# Designing a minibinder against antitoxin HicB

The target is antitoxin HicB from Knoellia: MSRPTYRVDALKREGWWLLTSPDAPGAVSQVRTLGQADEHAREAIAFVLGLAEDSFDLTVVPELPKALQAKVSKAKQGIRDLEALQREAGAMSREAVQELAAAGFKGREIAVVLGVSPQRVSQLAKSSGGPQQRVTARATPRSRAASMPAATKNGAARRK

The starting minibinder is: GNSIILYKKDGKLWVRLRIDTPKGKKYKDKELPYDSNLSVEEYEKIFAEMREELPELAKKEFQ

The two are predicted to dock like this:
């Protein structure tokens, strides 16, 4: 079973943060800095709900001045977009490695084609789960022709 | 350091006194005679009062 995650709203008033939770309405505490919020809200929530402090997670949501809400939202969106692009590029790279390998390119040749290190090619191939991946036959034969004397059956170079 | 945390539980307001000692954290819970539907401002007043009293409350409750 997954651990529950409870929300903690932090309201800044006169140099202090008041901590409340819609998931534990009676859990009220106060801290000087947001860095203290997890510990104190955790103690309050655990007491009110009768839980072990280590049986749940918290998400602290601080109240923001209206003038900063749009700026913070835009910055957060930019971070999410970067993360999504990184995941997408990783997925595309793994697929490209699979297709090039199935088309007969060797690991060092794949590295040249993709502009990454041979170590990176090996990592991408390993995370894709092995040589049984399907391939579209759009690969350039240039590297294959250059490697004909090493035309070990691809199996010899790729045996594990 | 010592601290005070307020809780609502069973329709009542409670305070938890926490004392950090060399042996670990020690706790004492005490019911307060306040309405459990307090506003943020009312909580702030209670916390401010109790912060002024924290050293004496800790001594009284953990003697």
């Amino acid at each position: 079973m997954s651990r529950p995650t409870y929300r903690v709203d932090a309201l800044k008033r006169e140099g202090w943060w008041l901590l409340t939770s819609p998931d534990a309405p009676g859990a009220v505490s106060q801290v000087r800095t947001l860095g203290q919020a997890d510990e104190h809200a955790r103690e309050a929530i655990a007491f009110v709900l009768g839980l072990a402090e280590d049986s749940f997670d918290l998400t602290v949501v601080p109240e923001l001045p209206k003038a900063l809400q749009a700026k913070v939202s835009k910055a957060k969106q930019g971070i999410r977009d970067l993360e999504a692009l990184q995941r997408e590029a990783g997925a595309m790279s793994r697929e490209a490695v699979q297709e090039l390998a199935a088309a007969g390119f060797k690991g060092r040749e794949i590295a040249v084609v993709l502009g990454v290190s041979p170590q990176r090619v090996s990592q991408l191939a390993k995370s894709s789960g092995g040589p049984q991946q399907r391939v579209t036959a759009r690969a350039t034969p240039r590297s294959r022709a250059a490697s004909m004397p090493a035309a070990t059956k691809n199996g010899a170079a790729r045996r594990k | 350091g010592n601290s005070i945390i307020l809780y609502k539980k069973d329709g009542k307001l409670w305070v938890r006194l926490r004392i950090d000692t060399p042996k670990g954290k020690k706790y004492k819970d005490k019911e307060l005679p306040y309405d459990s539907n307090l506003s943020v401002e009312e909580y702030e007043k209670i916390f401010a009062e109790m912060r002024e009293e924290l050293p004496e409350l800790a001594k009284k409750e953990f003697q």

All structures and binding effects described here come from computation, not from experiment.

## The binder's sheet and helix

The first mutant carries D29F, in the binder's third strand. The starting design has no reliable placement on the target, so D29 has no contacts to assign. The prediction for D29F: a better binder, which becomes the baseline, the best design so far. The new ring packs against target F47. It may help by covering that hydrophobic side chain, or simply by replacing aspartate, a poor strand former.

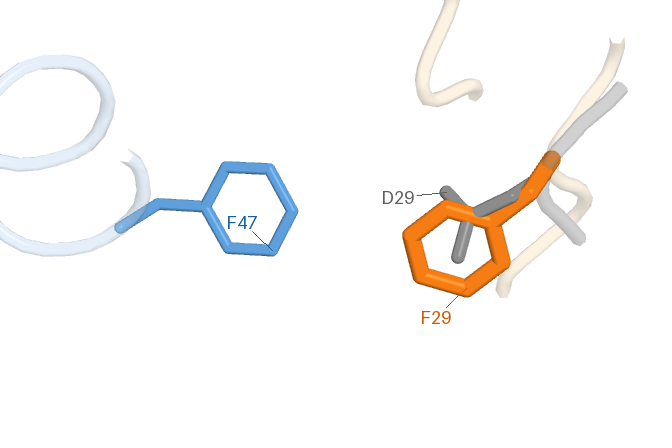
D29F beside target F47, with the old binder laid onto the new pose, the old side chain gray, the new one orange and the target residue blue. Each close-up shows one of several predicted models, with close polar atoms joined by dashes; the text goes by what most predictions agree on, which may be fewer bonds.

R51F replaces an arginine in the binder's helix that lies against target W16 and hydrogen-bonds to target Q30. In silico, affinity declines relative to the baseline, so R51 stays. The mutant cannot be placed with confidence. Arginine can both stack on a ring and donate hydrogen bonds, and phenylalanine probably falls short because it offers only the stacking.

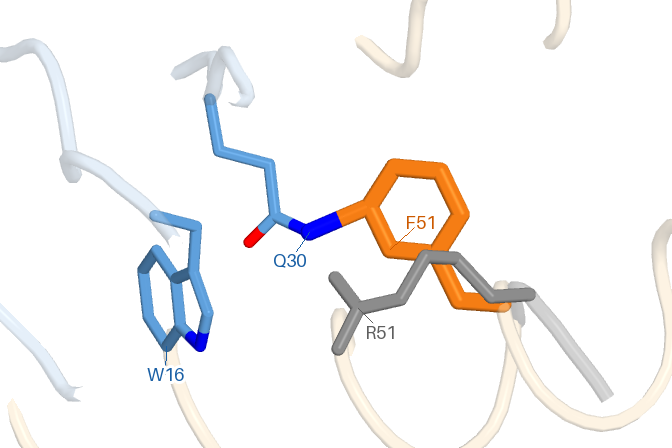
R51F with target W16 and Q30.

E44K reverses the charge of a helix residue that touches target R13 and hydrogen-bonds to target Q30. The computed effect is a decline from the baseline, and the mutation is dropped. No clear binding mode emerges, plausibly because lysine puts a positive charge beside target R13.

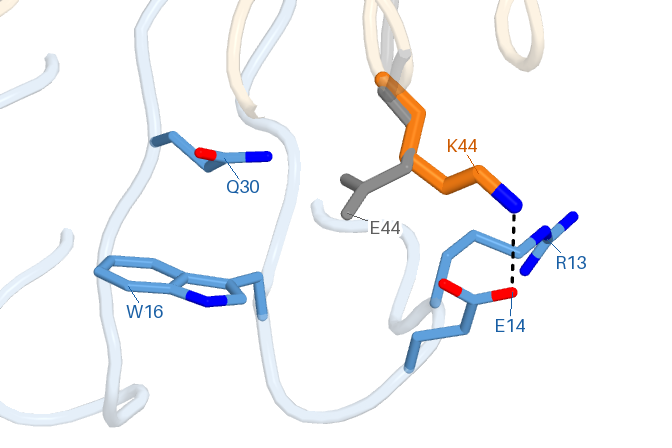
E44K with target R13, E14, W16 and Q30.

L13I, in the second strand, comes with P55E, in the helix. Neither original residue has lasting contact with the target. The pair gives a better predicted binder, and both join the baseline. The new residues also stay off the interface, but binder I5 now packs against target F47, while binder E44 loses its hydrogen bond to target Q30. Removing a helical proline may steady the fold, though the two contributions cannot be separated.

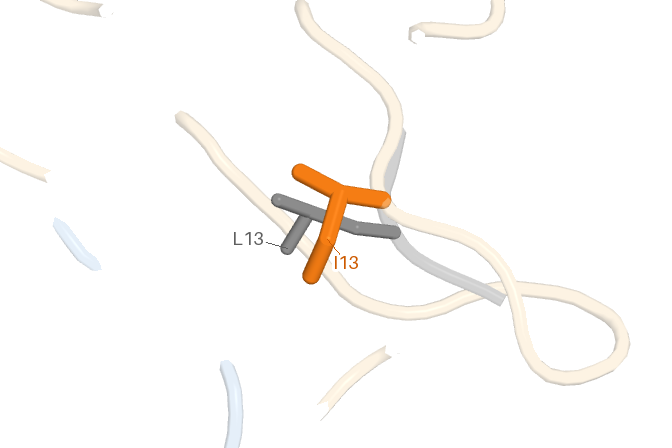
L13I, with no target residue near enough to draw.

The next mutant combines I5V, E44K and R51T. Binder I5, in the first strand, rests on target E43, A44 and F47; binder E44 touches target R13, and binder R51 meets target W16 and Q30. Modelled affinity falls far below the baseline, which is retained. The complex is too uncertain to read contacts from. E44K and a different replacement of R51 each hurt alone, so both sites are suspects, and the effect of I5V is unknown.

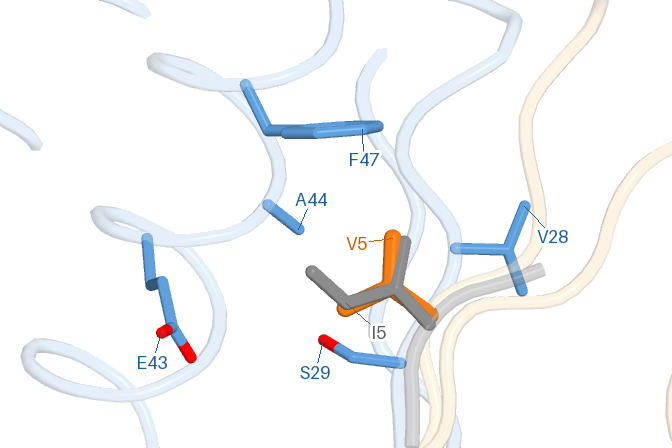
I5V with target V28, S29, E43, A44 and F47.

## Along the helix, facing the target's strands

F47M alters the binder's own F47, a helix residue lying across target L18, V28, S29 and Q30. Computed affinity shows no real departure from the baseline, and phenylalanine stays. Methionine keeps all these partners but target L18, which also loses touch with binder V40 and Y43, while binder L6 gains packing against target V28. A long, flexible hydrophobic chain appears able to stand in for the ring.

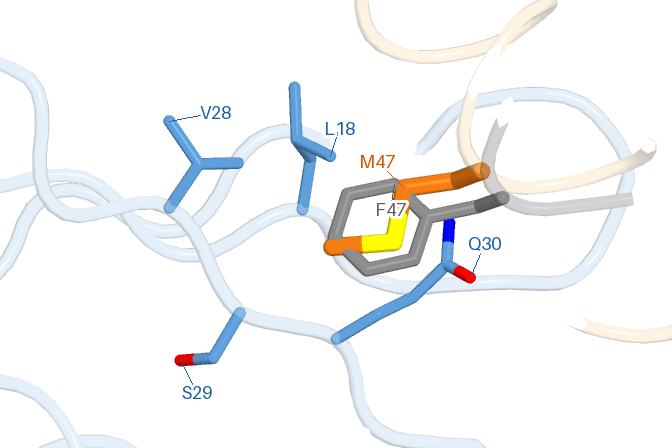
Binder F47M with target L18, V28, S29 and Q30.

E44V returns to the glutamate that rests against target R13. The prediction: a better binder, and V44 is carried forward. Valine contacts both R13 and E14 of the target. Because these carry opposite charges, a small neutral side chain may suit the spot, lying along their aliphatic stems without repelling either.

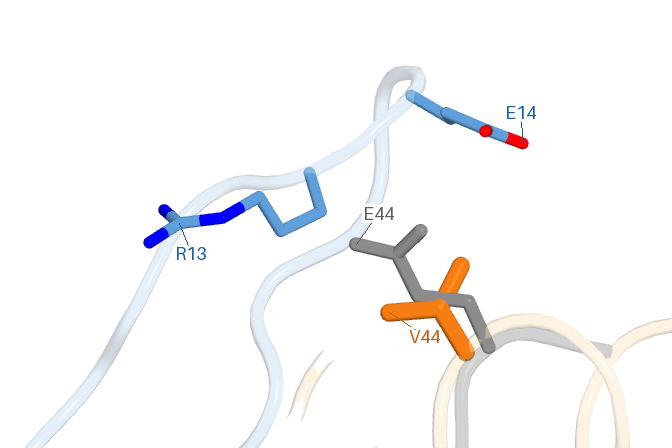
E44V with target R13 and E14.

F47R puts arginine in place of the binder ring that covers target L18, V28, S29 and Q30. In silico, affinity declines steeply, so the baseline stands. The mutant has no dependable docked arrangement. The likely cost is burying a charge against leucine and valine, where uncharged methionine is tolerated.

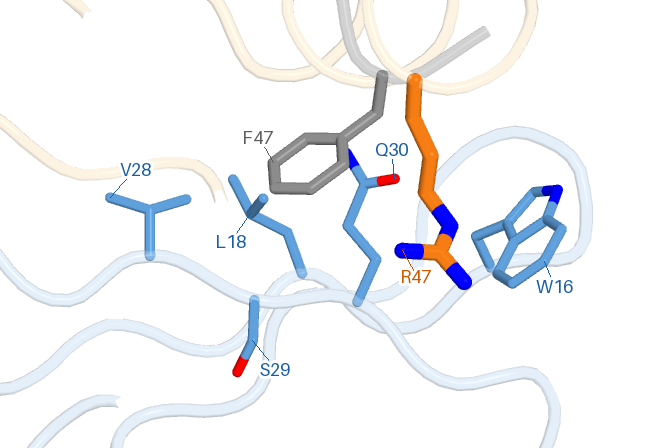
Binder F47R with target W16, L18, V28, S29 and Q30.

## In and around the contact surface

L17F in the second strand, S36D in a loop and M50L in the helix all change residues with no persistent target contact. The computed effect is an improvement, and all three enter the baseline. Their replacements make no persistent contact either, so the interface does not explain the gain. A better-supported fold is possible, but no single mutation can take the credit.

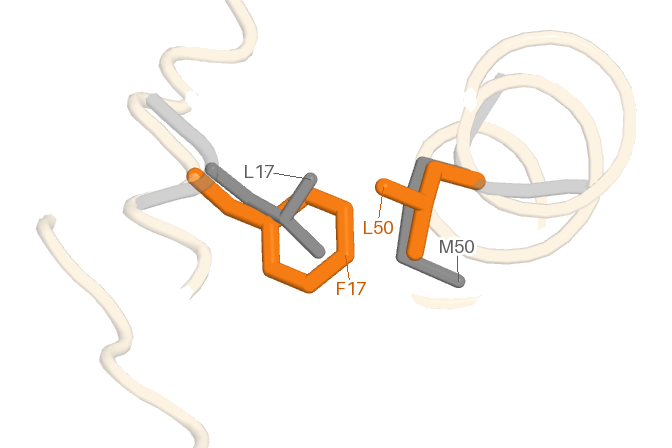
L17F and M50L, with no target residue within drawing range.

L6F, F29A and F47L arrive together. Binder L6 shares a backbone hydrogen bond with target V28, binder F29 leans on target F47, and binder F47 spans target L18 and V28 through Q30. The result is a much worse predicted binder, and none is kept. F6 preserves the backbone bond and adds packing with target V28, but A29 loses contact and L47 reaches only target Q30. Packing also lapses between binder R16 and target E43, and between binder V44 and target E14. Thinner hydrophobic coverage is a likely cause.

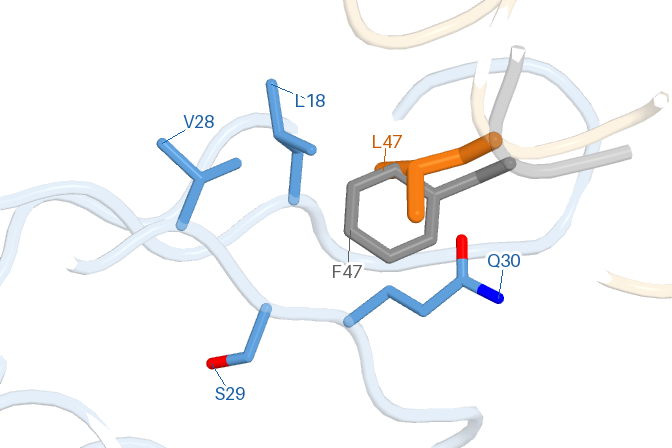
Binder F47L with target L18, V28, S29 and Q30.

L6V, F29R and F47Y change the same binder positions, starting from the same contacts. Modelled affinity drops far below the baseline, and the set is discarded. Yet V6 holds the backbone bond, R29 lies against target F47, and Y47 keeps the old ring's partners while adding a hydrogen bond to the backbone of target V28. The contacts do not account for the loss, though burying polar groups might contribute.

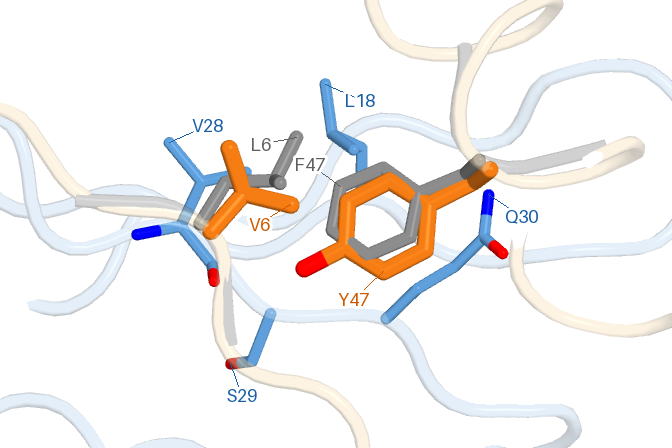
Binder F47Y and L6V with target L18, V28, S29 and Q30.

## Around the target's helix and strand edge

I5L reshapes the binder side chain that sits on target E43, A44 and F47. Predicted affinity is about level with the baseline, and I5 remains. Leucine touches target A27, A44 and F47. Target E43 gains a hydrogen bond from binder Y27 but loses the one from binder S3, along with packing from binder R16; binder V40 also leaves target L18. The site seems to accept either aliphatic shape through small rearrangements.

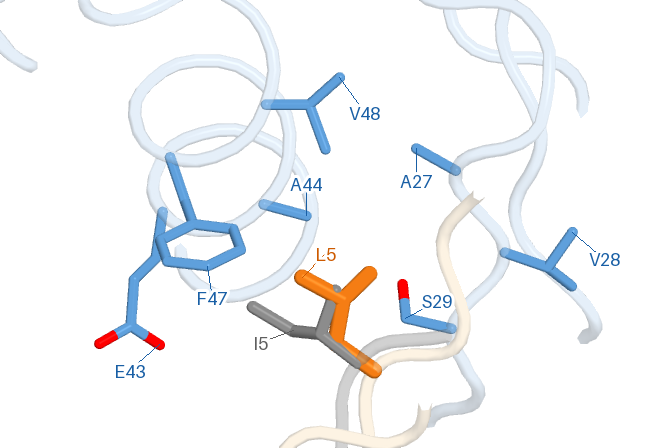
I5L with nearby target residues, including A27, E43, A44 and F47.

F29E puts an acid in place of the binder ring that leans on target F47. The prediction: essentially no change in binding, so F29 stays. Glutamate only grazes target F47, and binder R16 stops packing against target E43. The ring contact therefore looks dispensable in this baseline. The earlier gain from D29F may owe more to removing aspartate, which suits a strand less well than glutamate does.

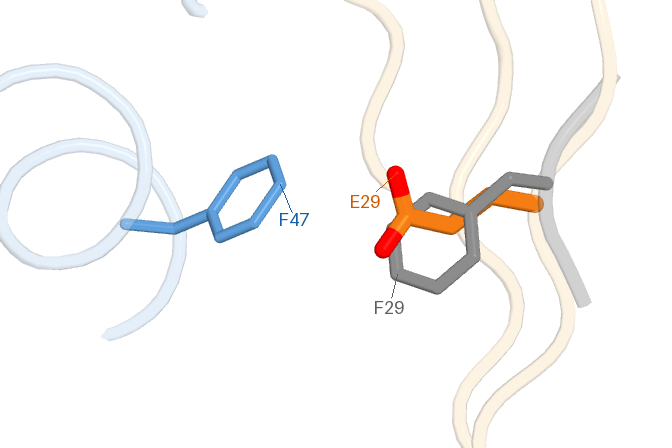
F29E with target F47.

L6R is paired with R16L. Binder L6 makes the backbone bond to target V28, while binder R16, in the second strand, packs against target E43 and F47 and forms a salt bridge with that glutamate. In silico, affinity declines sharply, and neither mutation is kept. No trustworthy complex is found. Leucine cannot form the salt bridge, and R6 may bring charge to a hydrophobic edge; either could be responsible.

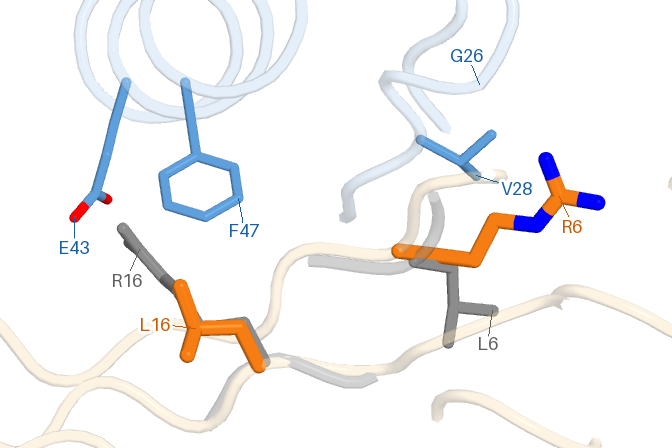
L6R and R16L with target G26, V28, E43 and F47.

L6Y changes only the residue whose backbone pairs with target V28. The computed effect is a large decline from the baseline, so L6 stays. The backbone bond survives, and binder K8 loses its contact with target G26. That modest change hardly explains the outcome, but a bulky, partly polar ring may disturb how the strands meet.

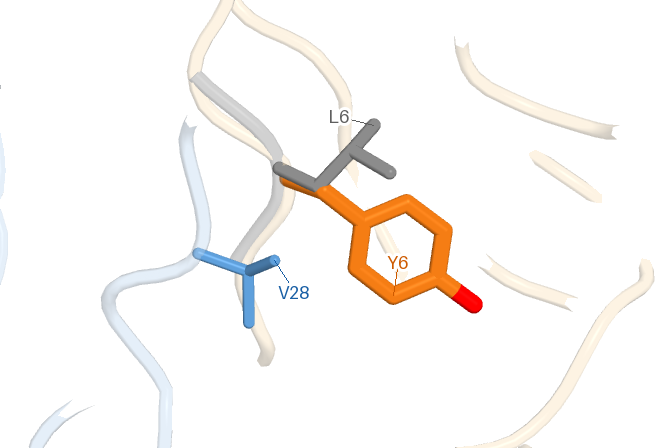
L6Y with target V28.

R16A, R18E and F47L replace both second-strand arginines that form salt bridges with target E43, along with the binder ring over target L18 and V28 through Q30. This makes a much worse predicted binder, and the baseline holds. A16 touches only target F47, E18 puts a like charge near target E43, and L47 again reaches only target Q30. Target E43 also loses binder S3 and I5 but gains a salt bridge with binder K25. Binder L6 adds packing with target V28, and binder Y7 a backbone bond with target G26. Charge repulsion and lost packing probably outweigh these additions.

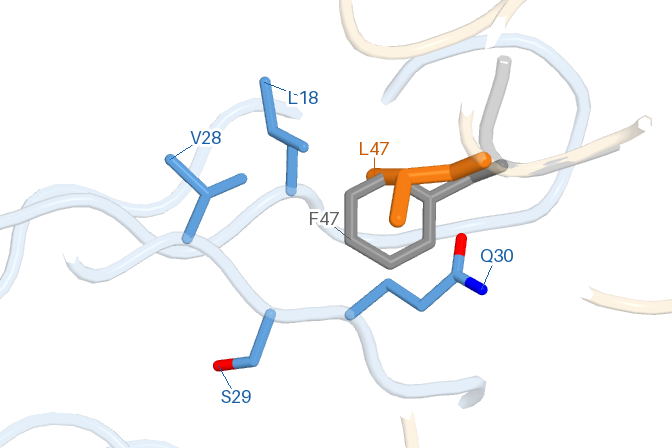
Binder F47L beside target L18, V28, S29 and Q30.

Another mutant combines R16N, Y43R and F47I. Binder R16 engages target E43 and F47, while binder Y43 and F47, both in the helix, share target L18 and V28. Modelled affinity falls far below the baseline, and the mutations are left out. The binder's position becomes uncertain. Removing a salt bridge and two aromatic rings plausibly weakens both halves of the interface, in unknown shares.

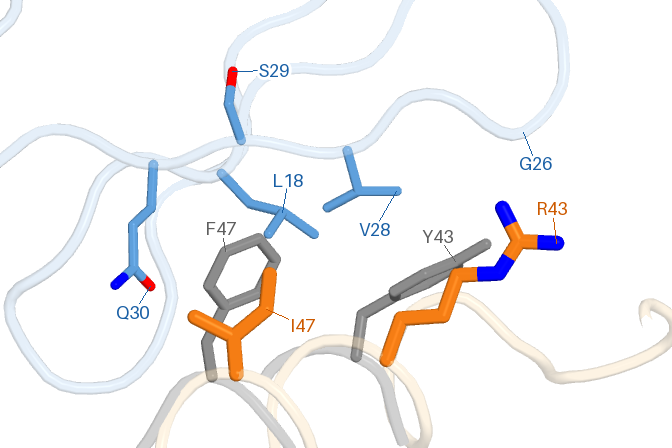
Binder F47I and Y43R with target L18, G26, V28, S29 and Q30.

## The whole interface

The best design carries L13I, L17F, D29F, S36D, E44V, M50L and P55E. It is predicted to bind far better than the start, with a confidently modelled interface.

Its sequence is: GNSIILYKKDGKIWVRFRIDTPKGKKYKFKELPYDDNLSVEEYVKIFAELREELEELAKKEFQ

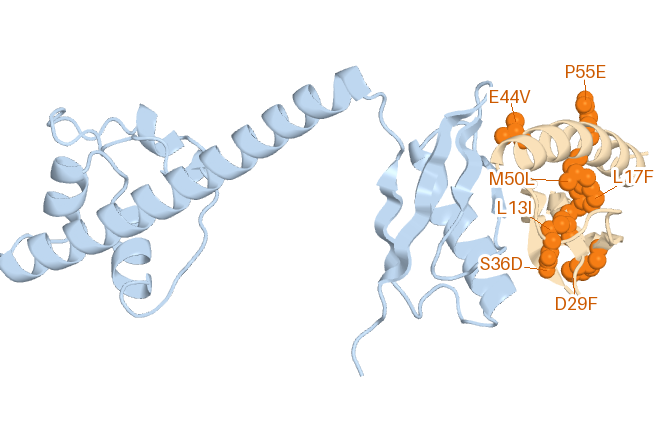
The final complex, with the target pale blue, the binder pale orange and side chains that differ from the start as orange spheres.

Against the target's strands, the predictions favor a binder helix with phenylalanine or methionine at position 47, over target V28 through Q30, and with V40 and Y43 beside it near target L18. They favor small, neutral valine at binder position 44, next to target R13 and E14, and arginine at 51 for target W16 and Q30.

Against the target's helix, they favor isoleucine or leucine at binder position 5, which joins binder Y7 and F29 around target F47, although position 29 also tolerates glutamate. Binder S3, R16 and R18 give target E43 polar and positive partners; the arginines look worth keeping, though they are changed only alongside other mutations. At the strand edge, leucine is favored at binder position 6, whose backbone pairs with target V28.

The predictions argue against tyrosine at binder position 6, aspartate at 29, lysine at 44, arginine at 47 and phenylalanine at 51. Less certainly, since the evidence comes from combined mutations, they disfavor leucine, isoleucine or tyrosine at binder position 47 and an acid facing target E43.